The target is a Uma2 family endonuclease from Hymenobacter sp. BRD67, and the sequence studied may be one domain of it. The binder is a 75-residue minibinder. Structures and outcomes alike come from a structure prediction model, and no experiment has tested them.

Target sequence: MGKRYNSLSLAPTTAIEILSPTQALDLLITKIREFYFPAGVQSAWLIAPAVKSVYLFLPGQPAKVYGSGTLHDPITQFDVSLEALFK

Starting design: DEEKELEKLLKVLLYLRKEFKKKGKVKIEKQEKIVLKLLKVFIKKKSDGKELSIRAKFDENGNIEITVELPKPSQ

Predicted starting complex, target first:
Amino acid sequence: MGKRYNSLSLAPTTAIEILSPTQALDLLITKIREFYFPAGVQSAWLIAPAVKSVYLFLPGQPAKVYGSGTLHDPITQFDVSLEALFK
Amino acid sequence: DEEKELEKLLKVLLYLRKEFKKKGKVKIEKQEKIVLKLLKVFIKKKSDGKELSIRAKFDENGNIEITVELPKPSQ
Repeated sequence: MGKRYNSLSLAPTTAIEILSPTQALDLLITKIREFYFPAGVQSAWLIAPAVKSVYLFLPGQPAKVYGSGTLHDPITQFDVSLEALFK
Repeated sequence: DEEKELEKLLKVLLYLRKEFKKKGKVKIEKQEKIVLKLLKVFIKKKSDGKELSIRAKFDENGNIEITVELPKPSQ
């Protein structure tokens, strides 16, 4: 019997986590890979304002780290300049 | 109905701004500015005719979660 998992049809396409100044990065990486992606999220961003970096996560791939330039999310087609974001 | 969706996004933005100020204004200002800039990008994308569903909240640790859903072309 095939299982139709419709509770994840309400899962967002993309989840973005903006780190609190006091929170550790690794807790959010774990949330992305162990909760968001298994739930059906297709891309995730982790924004770390204290170090002016953004991490782009796609399922089954290493994180792509941006310290400058433009983040491109192939799932949403969003483009975000790190300079504009952190200014 | 797109106008109503934009109004909801603006209300979320104003709510988050108030919550940032309540929770420790100096340390949270960077998160607030980042949220505002992301919402501006998302609103611009929505006005380009792309249907987006956007939600934002604080999580239990003070991080900000923003979720974006692209609707499926179902009809």

In the starting model, the binder meets the target with one helix and one strand. Along the helix, Ile34, Leu38 and Phe42 face a greasy surface built from the target's Ile18, Ile47, Val80, Leu85 and Phe78, while the side chains of Gln31, Lys37 and Lys45 hydrogen-bond to target backbone. The binder's strand, residues 63 to 68, runs beside the target strand from Thr13 to Ile18, joined to it by backbone hydrogen bonds. Near the target's Glu17 and Lys31 sit two acidic binder residues, Asp59 and Glu65. Each candidate below alters the parent sequence, which is the best design so far, and replaces it only if predicted to be better.

The first candidate carries Lys30→Arg, Val35→Glu and Lys45→Leu. It falls far behind in the prediction, and the parent sequence stands. In the parent, Lys30 lies near the target's Pro49, Val35 brushes Ile18, and Lys45 rests on Phe78 while bonding to the backbone of Gln77. The candidate has no reliable placement, so its new contacts cannot be read. One plausible reason is the charge that Glu35 brings beside greasy Ile18, though the three substitutions cannot be separated.

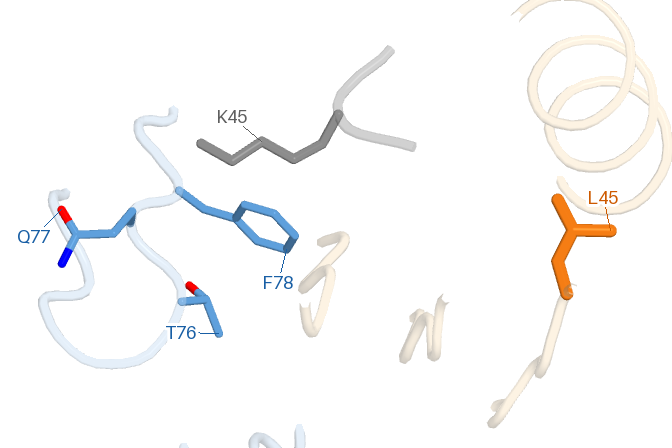
Close-up of Lys45→Leu laid onto the earlier design's pose, with the old side chain gray, the new one orange and target residues Thr76, Gln77 and Phe78 blue. Only one of the repeated predictions is pictured each time, with dashes for its possible hydrogen bonds; some don't hold up in repeat predictions, and the text doesn't count them.

The next candidate combines Leu38→Lys, Lys45→Tyr and Val68→Ile. It is predicted to be strongly deleterious, and none of it is kept. Leu38 sits on the target's Val80 and Leu85, Lys45 on Phe78, and Val68 pairs through its backbone with Thr13 and Thr14. The model loses its grip on how this variant docks. A charged lysine in the greasy patch around Leu38 may be the problem, but its companions share the suspicion.

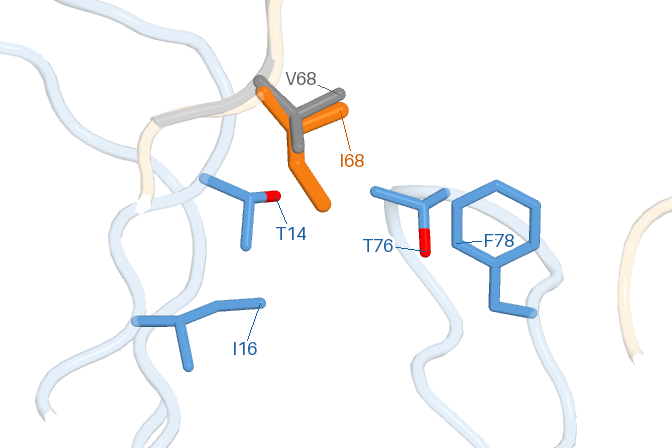
Close-up of Val68→Ile beside target residues Thr14, Ile16, Thr76 and Phe78.

Leu38→Ile, Gly62→Asn and Glu65→Arg come next. Together they are predicted to be neutral, so the parent sequence is unchanged. Ile38 gives up Val80 but keeps Leu85 and reaches Trp45 and Ile47. Arg65 loses Glu65's salt bridge with the target's Lys31, yet still lies against Glu17 and hydrogen-bonds to Tyr36. Asn62 stays at the margin near Ser20, as glycine did. Gains and losses probably cancel.

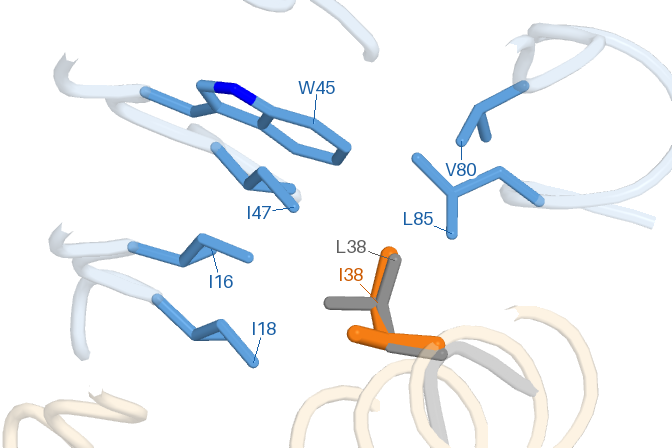
Close-up of Leu38→Ile beside target residues Ile16, Ile18, Trp45, Ile47, Val80 and Leu85.

Another candidate has Gln31→Ile, Asp59→Phe and Ile66→His. It comes out far behind, and the parent sequence remains. Gln31 normally bonds to the backbone of the target's Ile18 and Leu19, Asp59 forms a salt bridge with Lys31, and Ile66 pairs backbone to backbone with Ile16. No dependable docking emerges for the variant. Phenylalanine cannot replace the negative charge that Asp59 offers Lys31, which may contribute, but the trio hides the share of each.

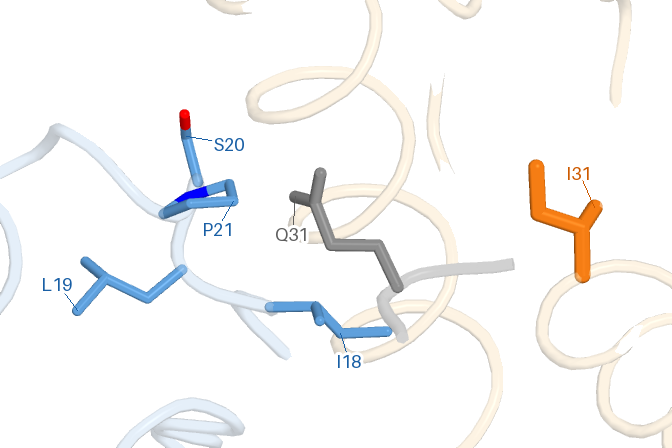
Close-up of Gln31→Ile laid onto the earlier design's pose, beside target residues Ile18, Leu19, Ser20 and Pro21.

With Asn61→Lys, Val68→Ile and Ser74→Asn, the prediction barely moves: the candidate is neutral and is not adopted. Lys61 still lies on the target's Gln23. Ile68 keeps both the backbone pairing with Thr13 and Thr14 and the contact with Phe78, and residue 74 has no lasting contact either way. Valine and isoleucine are probably similar enough to interchange here, which makes Val68→Ile a less likely culprit in the earlier failure.

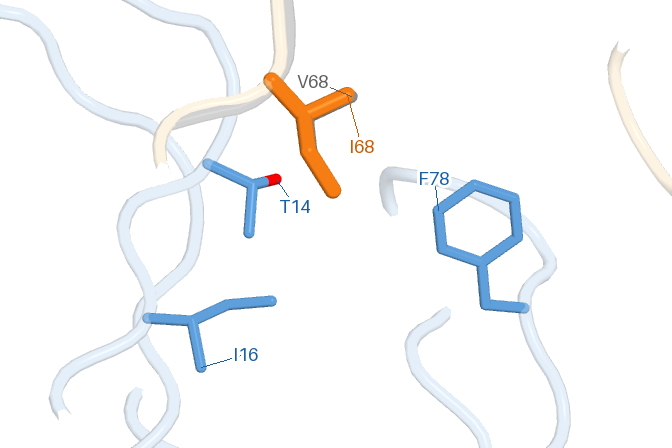
Close-up of Val68→Ile beside target residues Thr14, Ile16 and Phe78.

Ile34→Val and Val35→Arg form a pair that is expected to hurt badly, so the parent sequence holds. Ile34 is central to the helix's greasy face, touching the target's Ile18, Ile47, Pro49, Leu85 and Phe86; Val35 sits at its edge by Ile18. The variant's own contacts are unresolved. Arg35, like Glu35 before it, puts a charge next to Ile18, and that is a reasonable suspect.

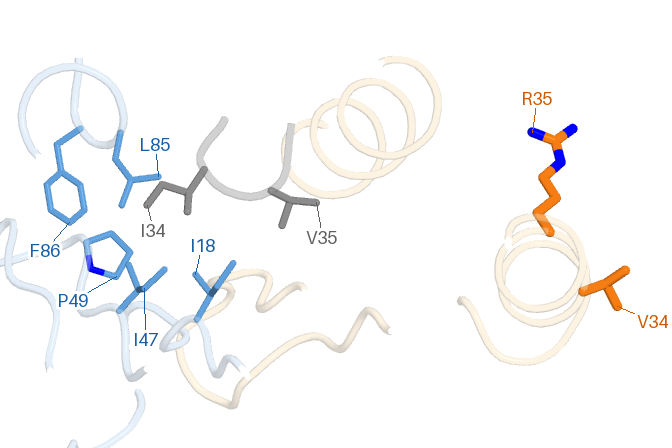
Close-up of Ile34→Val and Val35→Arg laid onto the earlier design's pose, beside target residues Ile18, Ile47, Pro49, Leu85 and Phe86.

Ile34→Ser is then paired with Ile66→Val. This candidate also lands far behind in the prediction and is set aside. Serine is small and polar, a poor match for the greasy cluster that Ile34 covers, and this may explain much of the loss. Ile66→Val is the gentler change, at a residue whose backbone pairs with the target's Ile16, but it cannot be cleared from this result.

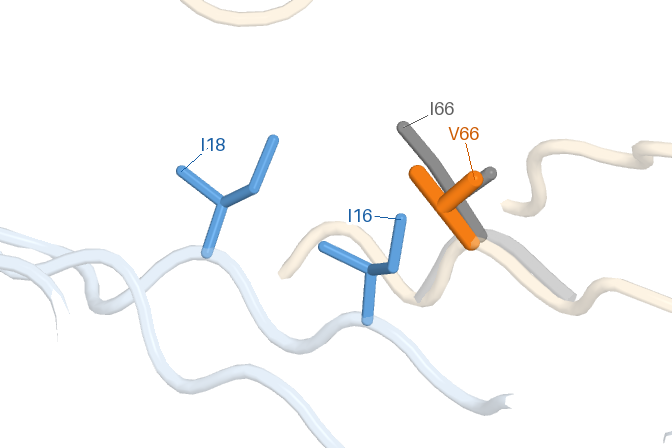
Close-up of Ile66→Val beside target residues Ile16 and Ile18.

Gln31→Leu and Asp59→His are tried together. They are predicted to be strongly deleterious, and the parent sequence continues. As with the Ile31 and Phe59 candidate, Gln31's hydrogen bonds to the target's Ile18 and Leu19 and Asp59's salt bridge with Lys31 are both put at risk, and no trustworthy complex forms. Losing the negative charge opposite Lys31 again fits the outcome, but the two positions have changed together both times.

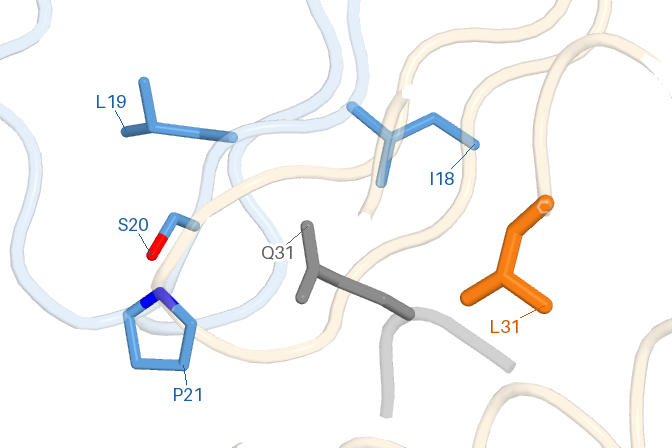
Close-up of Gln31→Leu laid onto the earlier design's pose, beside target residues Ile18, Leu19, Ser20 and Pro21.

A candidate with Ile66→Trp and Glu69→Asn follows. It drops far behind the parent sequence, which is retained. Ile66 belongs to the strand pairing, opposite the target's Ile16, whereas Glu69 only grazes Leu10 and Thr13. The model cannot place the variant with confidence. Tryptophan's bulk may not fit within the paired strands, although Asn69 is not excluded as a cause.

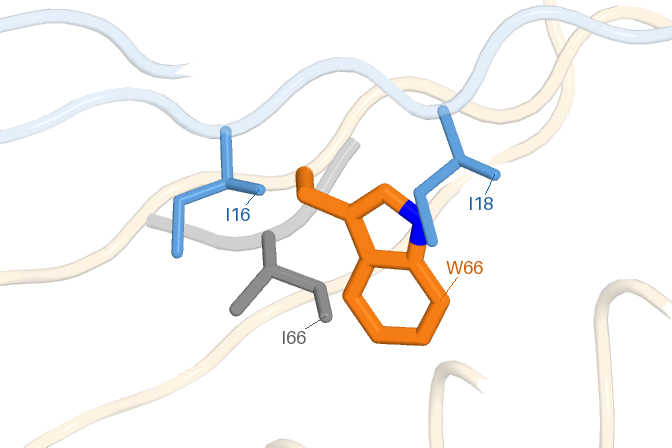
Close-up of Ile66→Trp beside target residues Ile16 and Ile18.

Gln31→Glu, Lys37→Val and Thr67→Leu give a neutral prediction, and the parent sequence is kept. Glu31 loses the hydrogen bonds to the target's Ile18 and Leu19 and makes only slight contact with Ile18 and Pro21. Val37 gives up Lys37's bond to the backbone of Ala84 but rests on both Ala84 and Leu85. Leu67 still covers Pro12 and Ala15, and the binder's Val41 now reaches Phe78. Added greasy contact may be offsetting the lost polar bonds.

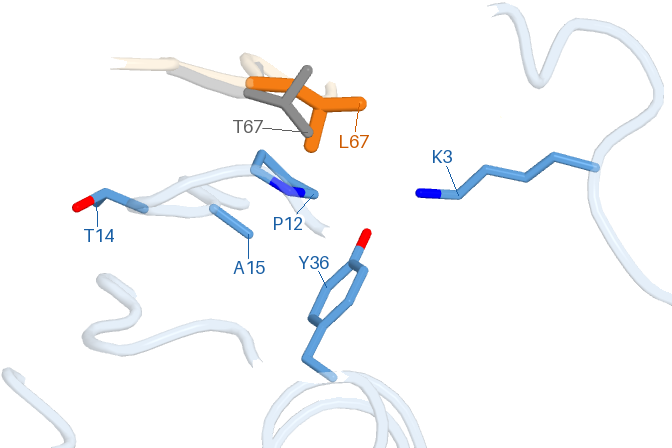
Close-up of Thr67→Leu beside target residues Lys3, Pro12, Thr14, Ala15 and Tyr36.

Ile64→Leu with Leu70→Met is likewise predicted to be neutral, and neither substitution is taken up. Leu64 preserves both the backbone pairing and the side-chain contact with the target's Ile18. Met70 keeps its backbone bond to Thr13 and its contact with Thr76, losing only the side-chain contact with Thr13. All four side chains are greasy and of similar size, which probably explains the tolerance.

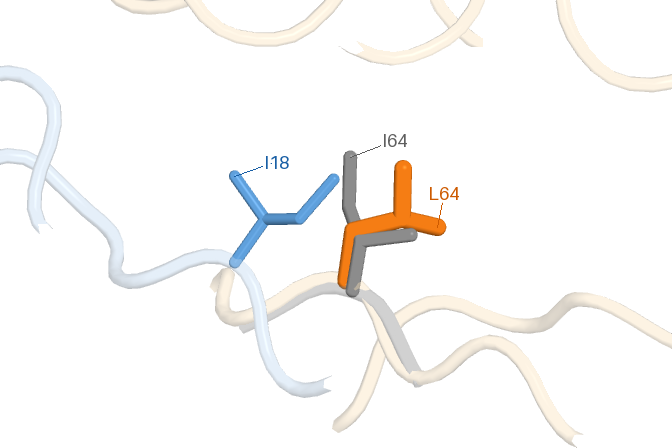
Close-up of Ile64→Leu beside target residue Ile18.

The next pair is Phe42→Tyr and Asn63→Asp. It is expected to hurt severely, and the parent sequence stays in place. Phe42 lies against the target's Ile16 and Phe78. Asn63 nestles among Leu19, Gln23 and Leu28, and its side chain bonds to the backbone of Ser20. With the variant's docking uncertain, the blame cannot be divided; the negative charge of Asp63 may suit this spot less well than asparagine's neutral amide.

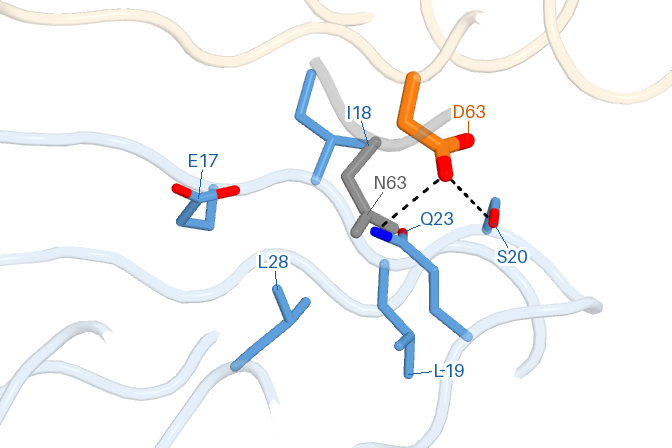
Close-up of Asn63→Asp beside target residues Glu17, Ile18, Leu19, Ser20, Gln23 and Leu28.

Lys27→Glu and Ile66→Leu yield a candidate level with the parent sequence, which is therefore not replaced. Glu27 settles against the target's Pro21, which Lys27 only grazed. Leu66 maintains the backbone pairing with Ile16 and adds contact with Ile18. Leucine is as greasy as isoleucine and nearly the same size, so it probably fits the strand without disturbing it.

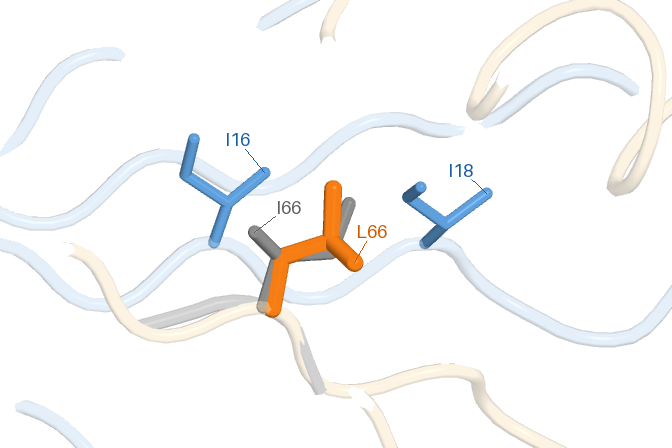
Close-up of Ile66→Leu beside target residues Ile16 and Ile18.

Leu38→Met, Phe42→Met and Ile66→Val are introduced together. The candidate falls well behind in the prediction and leaves no mark on the parent sequence. All three positions face the target: Leu38 at Val80 and Leu85, Phe42 at Ile16 and Phe78, Ile66 at Ile16. The new arrangement is too uncertain to read. Losing Phe42's aromatic ring may matter, yet every replacement here stays greasy, and no single one can be held responsible.

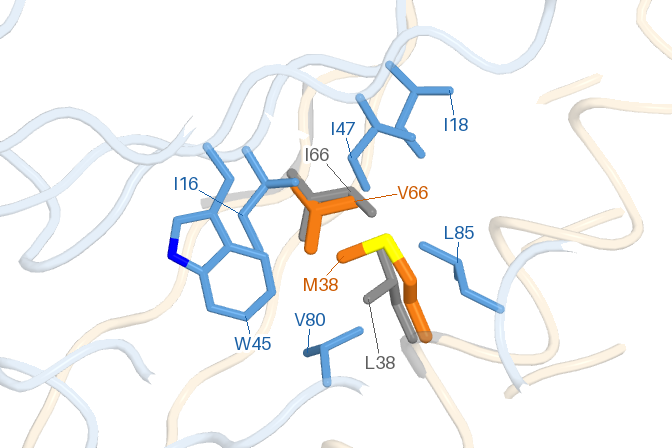
Close-up of Leu38→Met and Ile66→Val beside target residues Ile16, Ile18, Trp45, Ile47, Val80 and Leu85.

Thr67→Leu returns, now with Val68→Ile. The pair is predicted to be neutral, so the parent sequence carries on. Leu67 keeps the target's Pro12 and Ala15 and extends to Tyr36, which the binder's Glu65 also touches now. Ile68 retains all of valine's contacts. The contacts do not explain why this extra coverage brings no predicted gain.

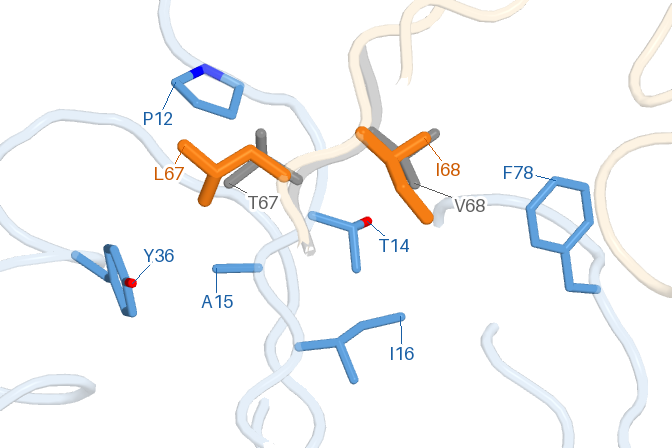
Close-up of Val68→Ile and Thr67→Leu beside target residues Pro12, Thr14, Ala15, Ile16, Tyr36 and Phe78.

Lys27→Arg, Ile66→Leu and Thr67→Lys also produce no real change in the prediction, and they are not carried forward. Arg27 remains at the fringe near Pro21. Leu66 again pairs with the target's Ile16 and touches Ile18, while Lys67 keeps Pro12 but loses Ala15. Since Thr67 has now given way to both a greasy and a charged residue without penalty, its side chain probably matters little.

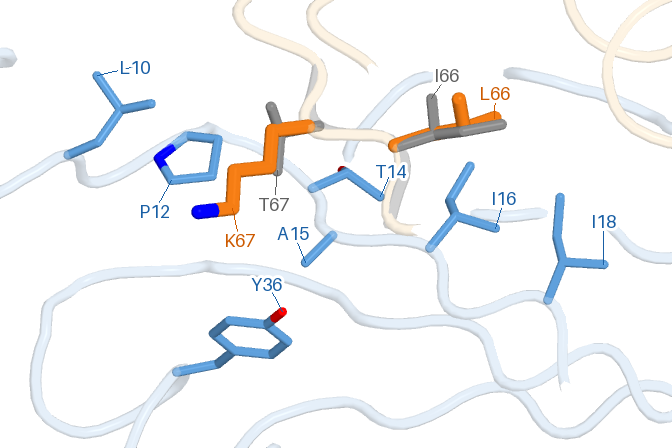
Close-up of Ile66→Leu and Thr67→Lys beside target residues Leu10, Pro12, Thr14, Ala15, Ile16, Ile18 and Tyr36.

Lys37→Val reappears, this time with Glu65→Leu. The candidate comes out ahead in the prediction, and both substitutions enter the parent sequence. Val37 swaps a hydrogen bond to the backbone of Ala84 for contact with Ala84 itself, beside Leu85. Leu65 forgoes the salt bridge with the target's Lys31 but lies across Ala15, Glu17 and Tyr36. Removing a negative charge from beside Glu17 may help, though the pair is not tested apart.

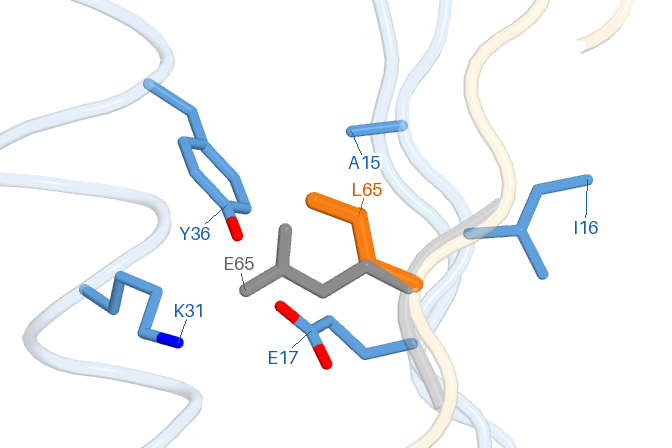
Close-up of Glu65→Leu beside target residues Ala15, Ile16, Glu17, Lys31 and Tyr36.

On this new parent sequence, the substitutions are Ile34→Val, Lys45→Ala and Lys46→Ile. They are predicted to be beneficial, and all three are adopted. Val34 holds on to the target's Ile18, Ile47 and Leu85 but releases Pro49 and Phe86. Ala45 loses the bond to Gln77 yet still meets Phe78, Ile46 has no steady contact, and Leu38 shifts from Leu85 towards Ile47. Contacts are lost overall, so they do not account for the gain.

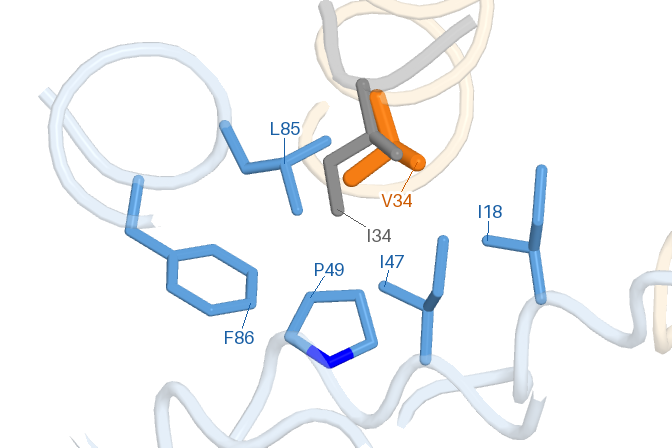
Close-up of Ile34→Val beside target residues Ile18, Ile47, Pro49, Leu85 and Phe86.

The parent sequence then receives Leu39→Phe, Leu52→Met and Gly62→Ala. This candidate too is predicted to be better, and it becomes the parent. Phe39 does not touch the target, Met52 keeps leucine's place on Phe78, and Ala62 stays at the margin by Ser20. Ala45 meanwhile loses its contact with Phe78. The interface offers no clear reason; the benefit may lie within the binder's own fold.

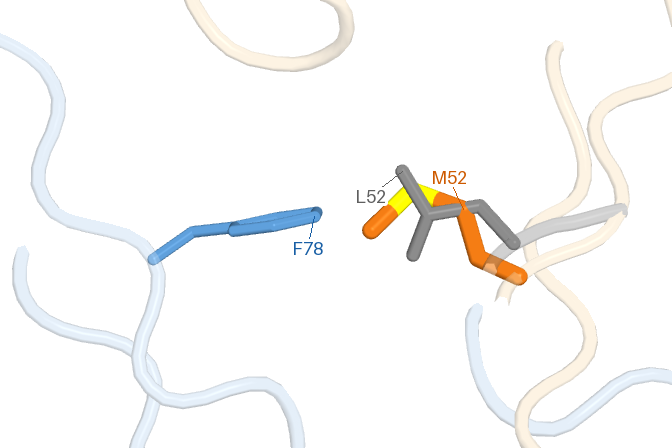
Close-up of Leu52→Met beside target residue Phe78.

That last candidate is the best design overall, predicted to be far better than the starting design and modelled with a confident interface.

Best design: DEEKELEKLLKVLLYLRKEFKKKGKVKIEKQEKVVLVLFKVFIKAISDGKEMSIRAKFDENANILITVELPKPSQ

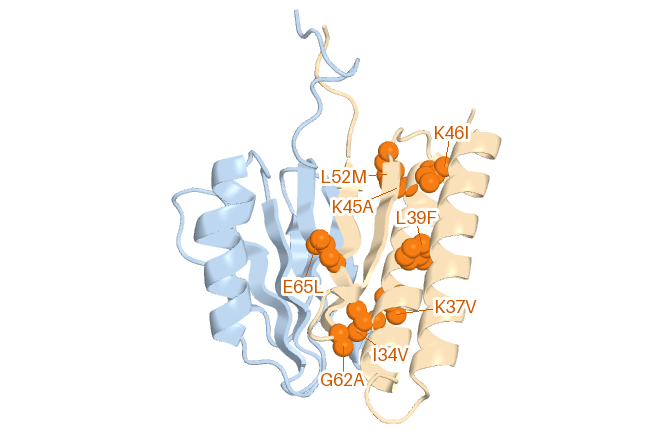
The whole final complex, with the target pale blue, the binder pale orange and the side chains that differ from the start shown as orange spheres.

What this target appears to want is a greasy helix face beside a well-paired strand. On the helix, the predictions favor a greasy residue at 34, where valine serves as well as isoleucine, and leucine or isoleucine at 38. They favor valine at 37, and keeping Val35 and Phe42. Charge at 35 or 38 and serine at 34 appear only in candidates that fall far behind, though always in company. Position 45 does not need its lysine: alanine features in a successful set, despite losing the hydrogen bond to Gln77.

On the strand, isoleucine or leucine suits 64 and 66, and valine or isoleucine suits 68, alongside the target's Thr13 to Ile18. Valine, histidine and tryptophan at 66 occur only in failing sets. Leucine at 65, over Ala15, Glu17 and Tyr36, belongs to a favored pair, while Thr67 is freely exchanged.

Polar residues matter at selected points. The predictions favor keeping Asp59 opposite Lys31 and Asn63 by Ser20. Gln31 is less certain: glutamate is tolerated there, and its greasy replacements fail only alongside changes at Asp59. Above all, what to avoid is a charge set against the greasy patch around Ile18, Ile47, Val80 and Leu85.